The starting design was a helical minibinder of 69 residues, modelled against a FeoA family protein from Synergistales.

Target sequence: MKKVHVYNLKDLQNGVTAQIVQMPSGECRCRLEALGLREGKIIEKVSGMPFHGPITIIVDGRQIAIGWRISSRVIVKPLREFGHGA

Starting binder: PPETPEEREAREAAEIHRRSLARLAREGRSAREIAEIAALLFDDLPPPFGQRVREIVEEADPELAEILQ

The binder's first helix lay along the target's strands, with Ala13 against target Pro54 and Ile16 against target Thr56 and Gln63 to Ala65. Its second helix brought Ile37, Leu40 and Leu41 to the target helix carrying Arg31 and Leu35, while binder Asp44 hydrogen-bonded to the backbone of target Gly67, Arg69 and Ile70. All structures and outcomes here were computed predictions, untested by experiment.

## Trial 1: R23V

With R23V, the predicted hold on the target was looser. Arg23, in the first helix, had packed against the target's Arg62 despite their like charges. Valine kept that contact without the repulsion, and binder Glu27 gained a salt bridge to the same arginine, so the contacts did not explain the loss.

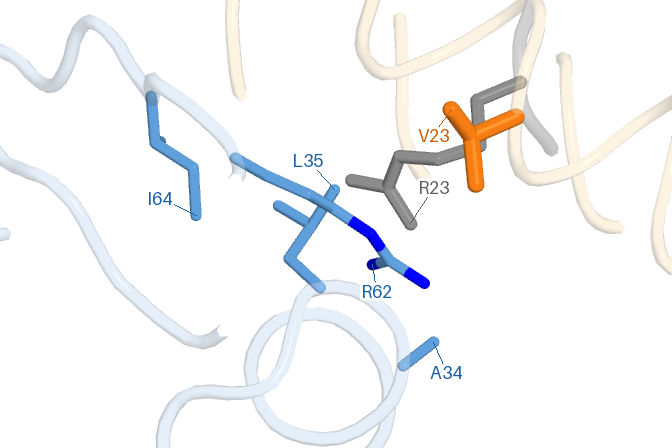
R23V near target Arg62 and Ile64, with the old side chain gray, the new one orange and target residues blue. Only one of the repeated predictions is pictured each time, with dashes for its possible hydrogen bonds; the text counts only contacts that most of the models share.

## Trial 2: L24F

L24F probably left the binder gripping less tightly. Leu24 had only grazed the target's Ala34 and Leu35, whereas phenylalanine packed against both. More contact was not enough, perhaps because the rigid ring fitted awkwardly against that helix.

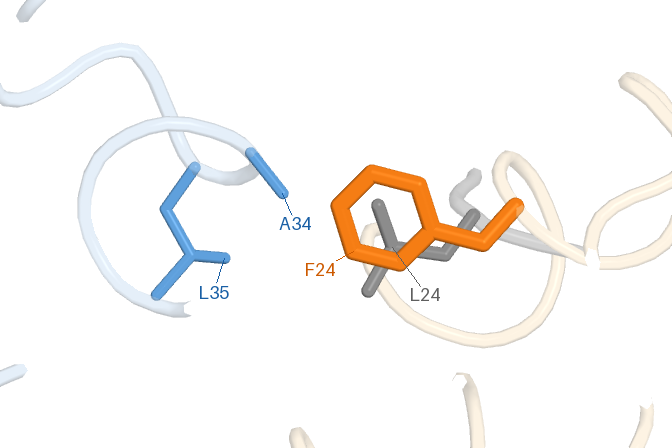
L24F beside target Ala34 and Leu35.

## Trial 3: R29G

Under R29G, predicted binding deteriorated sharply. Arg29, in a binder loop, had rested on the target's Ala34, and the variant could not be placed reliably on the target. Glycine removed that side chain and may also have loosened the loop leading into the second helix.

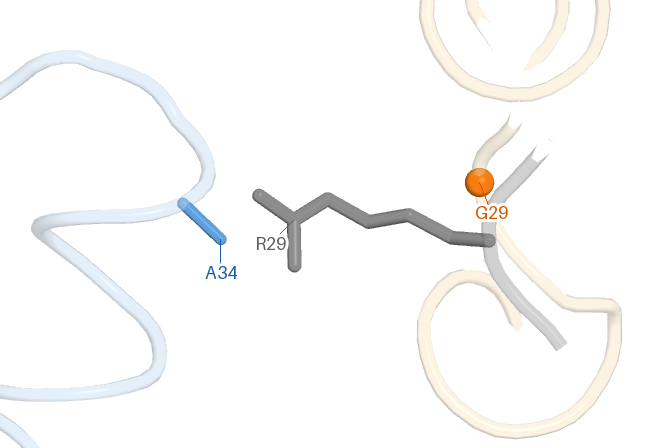
R29G near target Ala34, with the variant laid onto the earlier design's pose.

## Trial 4: A13V

A13V tightened the predicted hold and became the new incumbent. Ala13 had touched only the target's Pro54, while valine reached Met49 as well. Its two extra methyl groups plausibly filled space over this nonpolar patch.

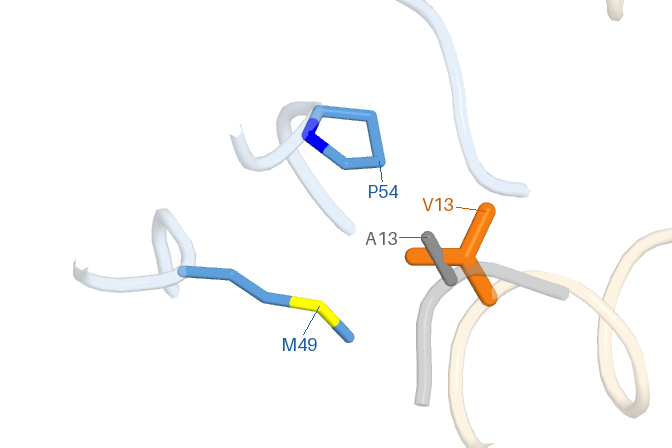
A13V with target Met49 and Pro54.

## Trial 5: P5V/E12I/L45I

P5V/E12I/L45I probably left binding about as tight, and the incumbent stayed. Binder positions 5 and 12 lost touch with the target's Phe51 and Met49 respectively, while Ile45 packed on target Pro54 as leucine had. Binder Glu9 also let go of target Phe51, suggesting that these contacts near the binder's amino terminus mattered little.

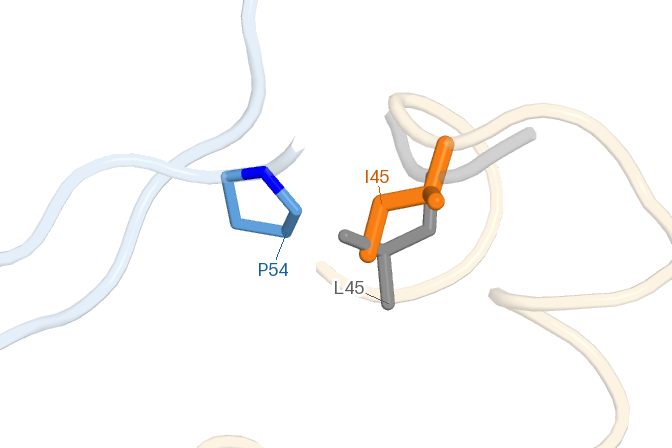
L45I beside target Pro54.

## Trial 6: L41F

After L41F, modelled binding fell below the incumbent's. Both leucine and phenylalanine packed on the target's Leu35 from the second helix, so the ring found no new partner. Contacts shifted elsewhere, including losses at target Phe51, which may mean that the extra bulk nudged the binder out of position.

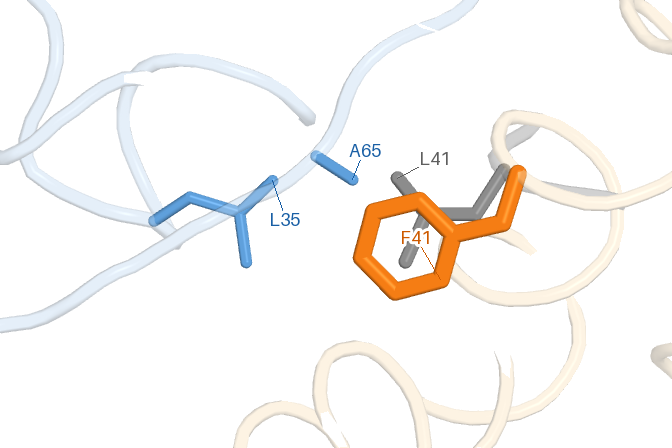
L41F near target Leu35 and Ala65.

## Trial 7: H17F/E36Y/D44W

H17F/E36Y/D44W made the predicted hold far looser, and no dependable binding pose emerged. Binder His17 had packed on the target's Ala65 and binder Glu36 on its Arg31. Tryptophan could not reproduce the way Asp44's carboxylate accepted hydrogen bonds from the target backbone. That was a plausible cause, but none of these mutations was tested alone.

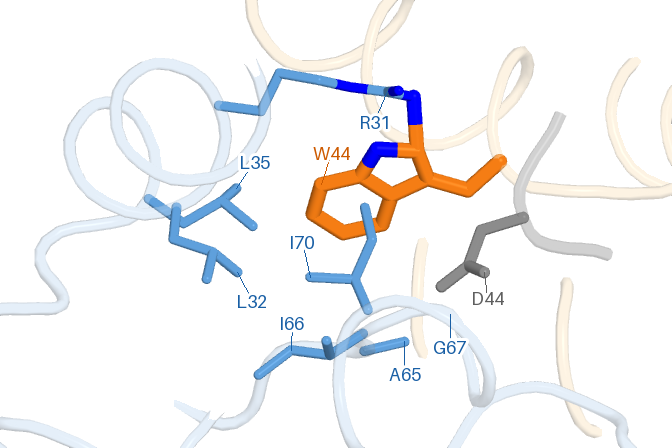
D44W among target residues including Ile66, Gly67 and Ile70.

## Trial 8: L40F

L40F probably made the binder hold more tightly, and it joined A13V in the incumbent. Phenylalanine met the same target residues as leucine had: Cys28, Arg31, Leu32 and Ile70. The larger ring presumably filled this mostly nonpolar pocket more completely. Binder Asp44 also gained a hydrogen bond to the backbone of target Trp68, while contacts with target Phe51 were lost.

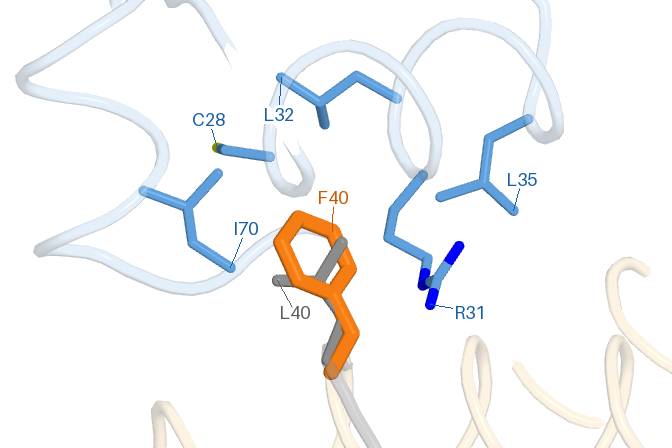
L40F with target Cys28, Arg31, Leu32 and Ile70.

## Trial 9: E66R

With E66R, predicted binding held steady, and the incumbent was kept. Neither side chain made lasting contact with the target from the binder's fourth helix, which likely explained why reversing the charge mattered so little.

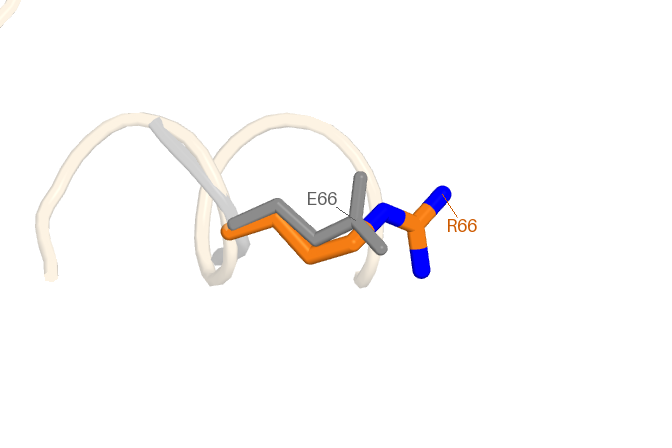
E66R, with no target residue close enough to be drawn.

## Trial 10: L41Y

L41Y greatly loosened the predicted hold. Tyrosine still packed on the target's Leu35 and added a hydrogen bond to the backbone of its Arg31, but binder Ile37 lost contact with that leucine. Together with L41F, this suggested that an aromatic ring crowded the site, and that one hydrogen bond could not compensate.

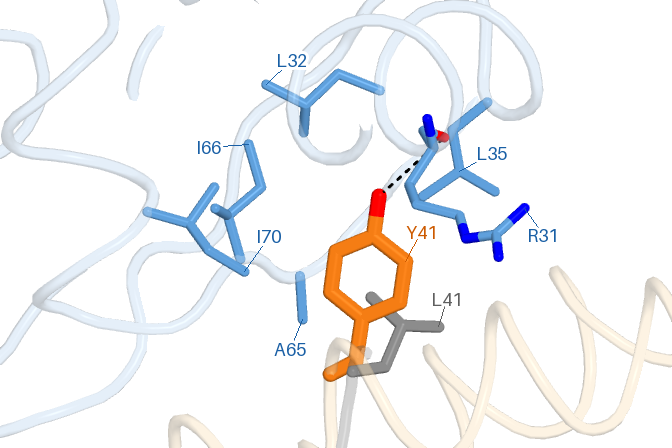
L41Y among target residues including Arg31, Leu35 and Ile66.

## Trial 11: I16V/R23W/L24F

I16V/R23W/L24F probably left binding much weaker, with no trustworthy placement on the target. Valine shortened the side chain that had covered target Gln63 to Ala65, while large rings replaced those beside target Arg62 and Ala34. L24F had already fared poorly alone, but the blame could not be divided.

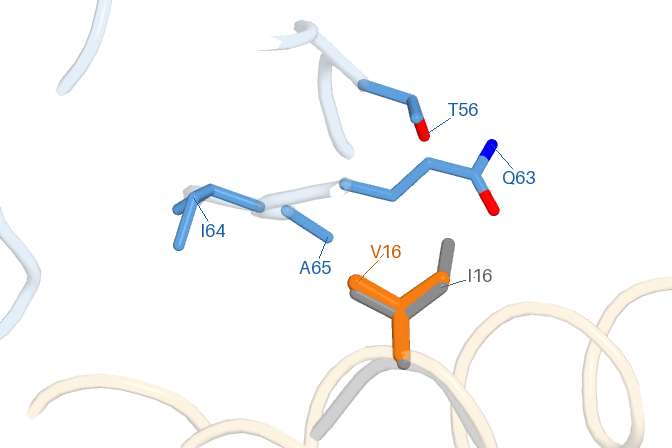
I16V near target Thr56, Gln63, Ile64 and Ala65, with the variant laid onto the earlier design's pose.

## Trial 12: E9A/H17Q/I37F

For E9A/H17Q/I37F, predicted binding stayed level with the incumbent, which remained in place. Ala9 kept glutamate's contact with the target's Met49, and Gln17 replaced packing on target Ala65 with a hydrogen bond to its backbone. Phe37 stayed on target Arg31 but traded Leu35 for Ala34, which binder Arg29 no longer touched. Gains and losses may have cancelled.

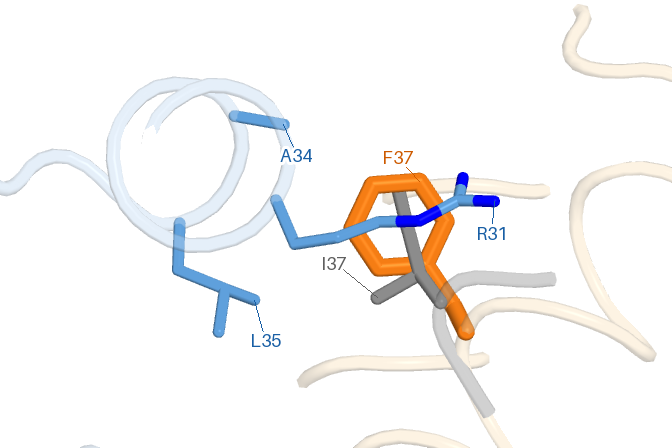
I37F beside target Arg31, Ala34 and Leu35.

## Trial 13: E9A/H17M/E66R

E9A/H17M/E66R gave a tighter predicted hold, and all three mutations entered the incumbent. Ala9 still touched the target's Met49, Met17 packed on its Ala65, and Arg66 stayed clear of the interface. Binder Leu41, Pro46 and Phe49 gained contacts with target Ile66, Gly53 and Met49 respectively. Flexible, nonpolar methionine may have settled better than histidine, but only E66R had been tried alone, to little effect, so no single mutation could be credited.

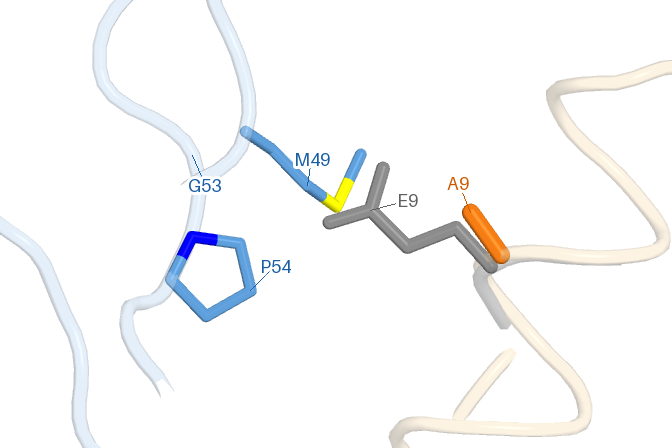
E9A near target Met49, Gly53 and Pro54.

## Trial 14: A9S/R23Q/F49S

A9S/R23Q/F49S probably weakened binding a great deal. Ser9 kept its contact with the target's Met49, but Gln23 only brushed target Arg62. In the third helix, Phe49 had covered target Met49 and Pro54, and serine reached neither. Binder Leu24, Ile37 and Pro46 also lost contacts. Stripping the ring from a nonpolar patch was a plausible cause, though not an isolated one.

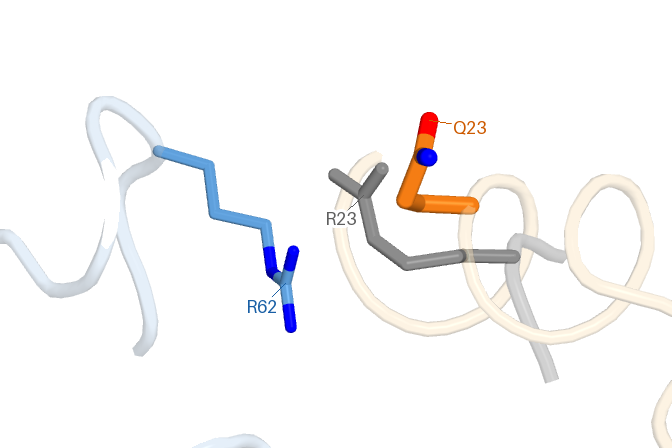
R23Q beside target Arg62.

## Trial 15: M17F/E36D/F40L

With M17F/E36D/F40L, predicted binding deteriorated. Phe17 still packed on the target's Ala65, and Asp36 made a backbone hydrogen bond with target Arg31, which glutamate had hardly touched. Leu40, however, lost target Cys28, and binder Leu41 lost target Ile66. The decline was consistent with undoing L40F, although the other mutations may have contributed.

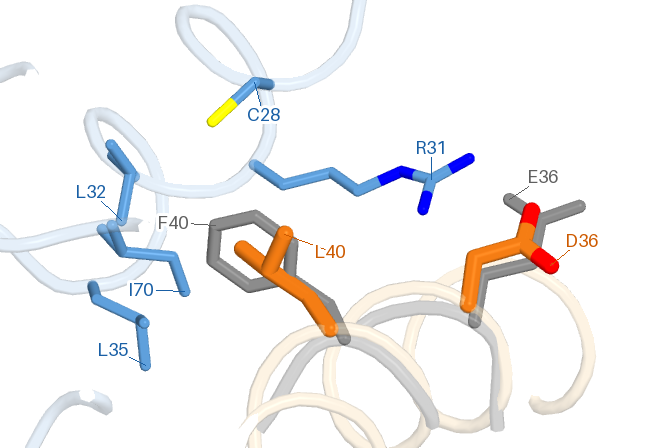
F40L and E36D near target Cys28, Arg31, Leu32 and Ile70.

## Trial 16: I16L

I16L left the predicted hold neither tighter nor looser, and isoleucine was retained. Leucine kept the target's Thr56, Gln63 and Ala65 but lost Ile64. An aliphatic side chain of the same size apparently covered these strands well enough.

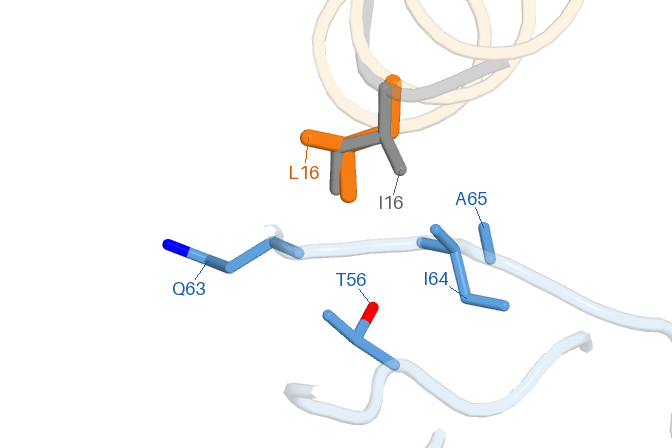
I16L with target Thr56, Gln63, Ile64 and Ala65.

## The final design

The best design was the incumbent from trial 13, carrying E9A/A13V/H17M/L40F/E66R. It was predicted to bind far better than the start, with a confidently modelled interface.

Final binder: PPETPEERAAREVAEIMRRSLARLAREGRSAREIAEIAAFLFDDLPPPFGQRVREIVEEADPELARILQ

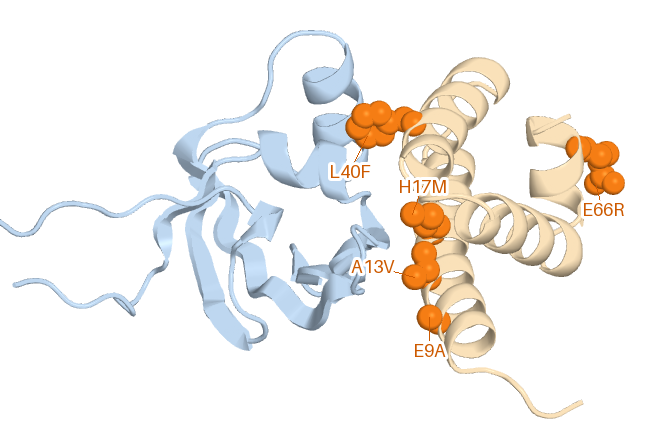
The final complex, with the target pale blue, the binder pale orange and side chains that differ from the start as orange spheres.

## What the target wants

The predictions favored nonpolar side chains sized to each site. The clearest cases were phenylalanine at binder position 40, in the pocket of target Cys28, Arg31, Leu32 and Ile70, and valine at 13, over target Pro54. Isoleucine or leucine at 16 suited the target's strands. With less direct evidence, the models favored methionine at 17 against target Ala65, phenylalanine at 49 over target Met49 and Pro54, and aspartate at 44 to accept hydrogen bonds from the target backbone at Arg69 and Ile70.

They also favored keeping the binder's Arg23, despite the like charge nearby, and its Arg29, while avoiding phenylalanine at 24 and aromatic rings at 41. Contacts with target Phe51 appeared dispensable, and the charge at binder position 66 made little predicted difference.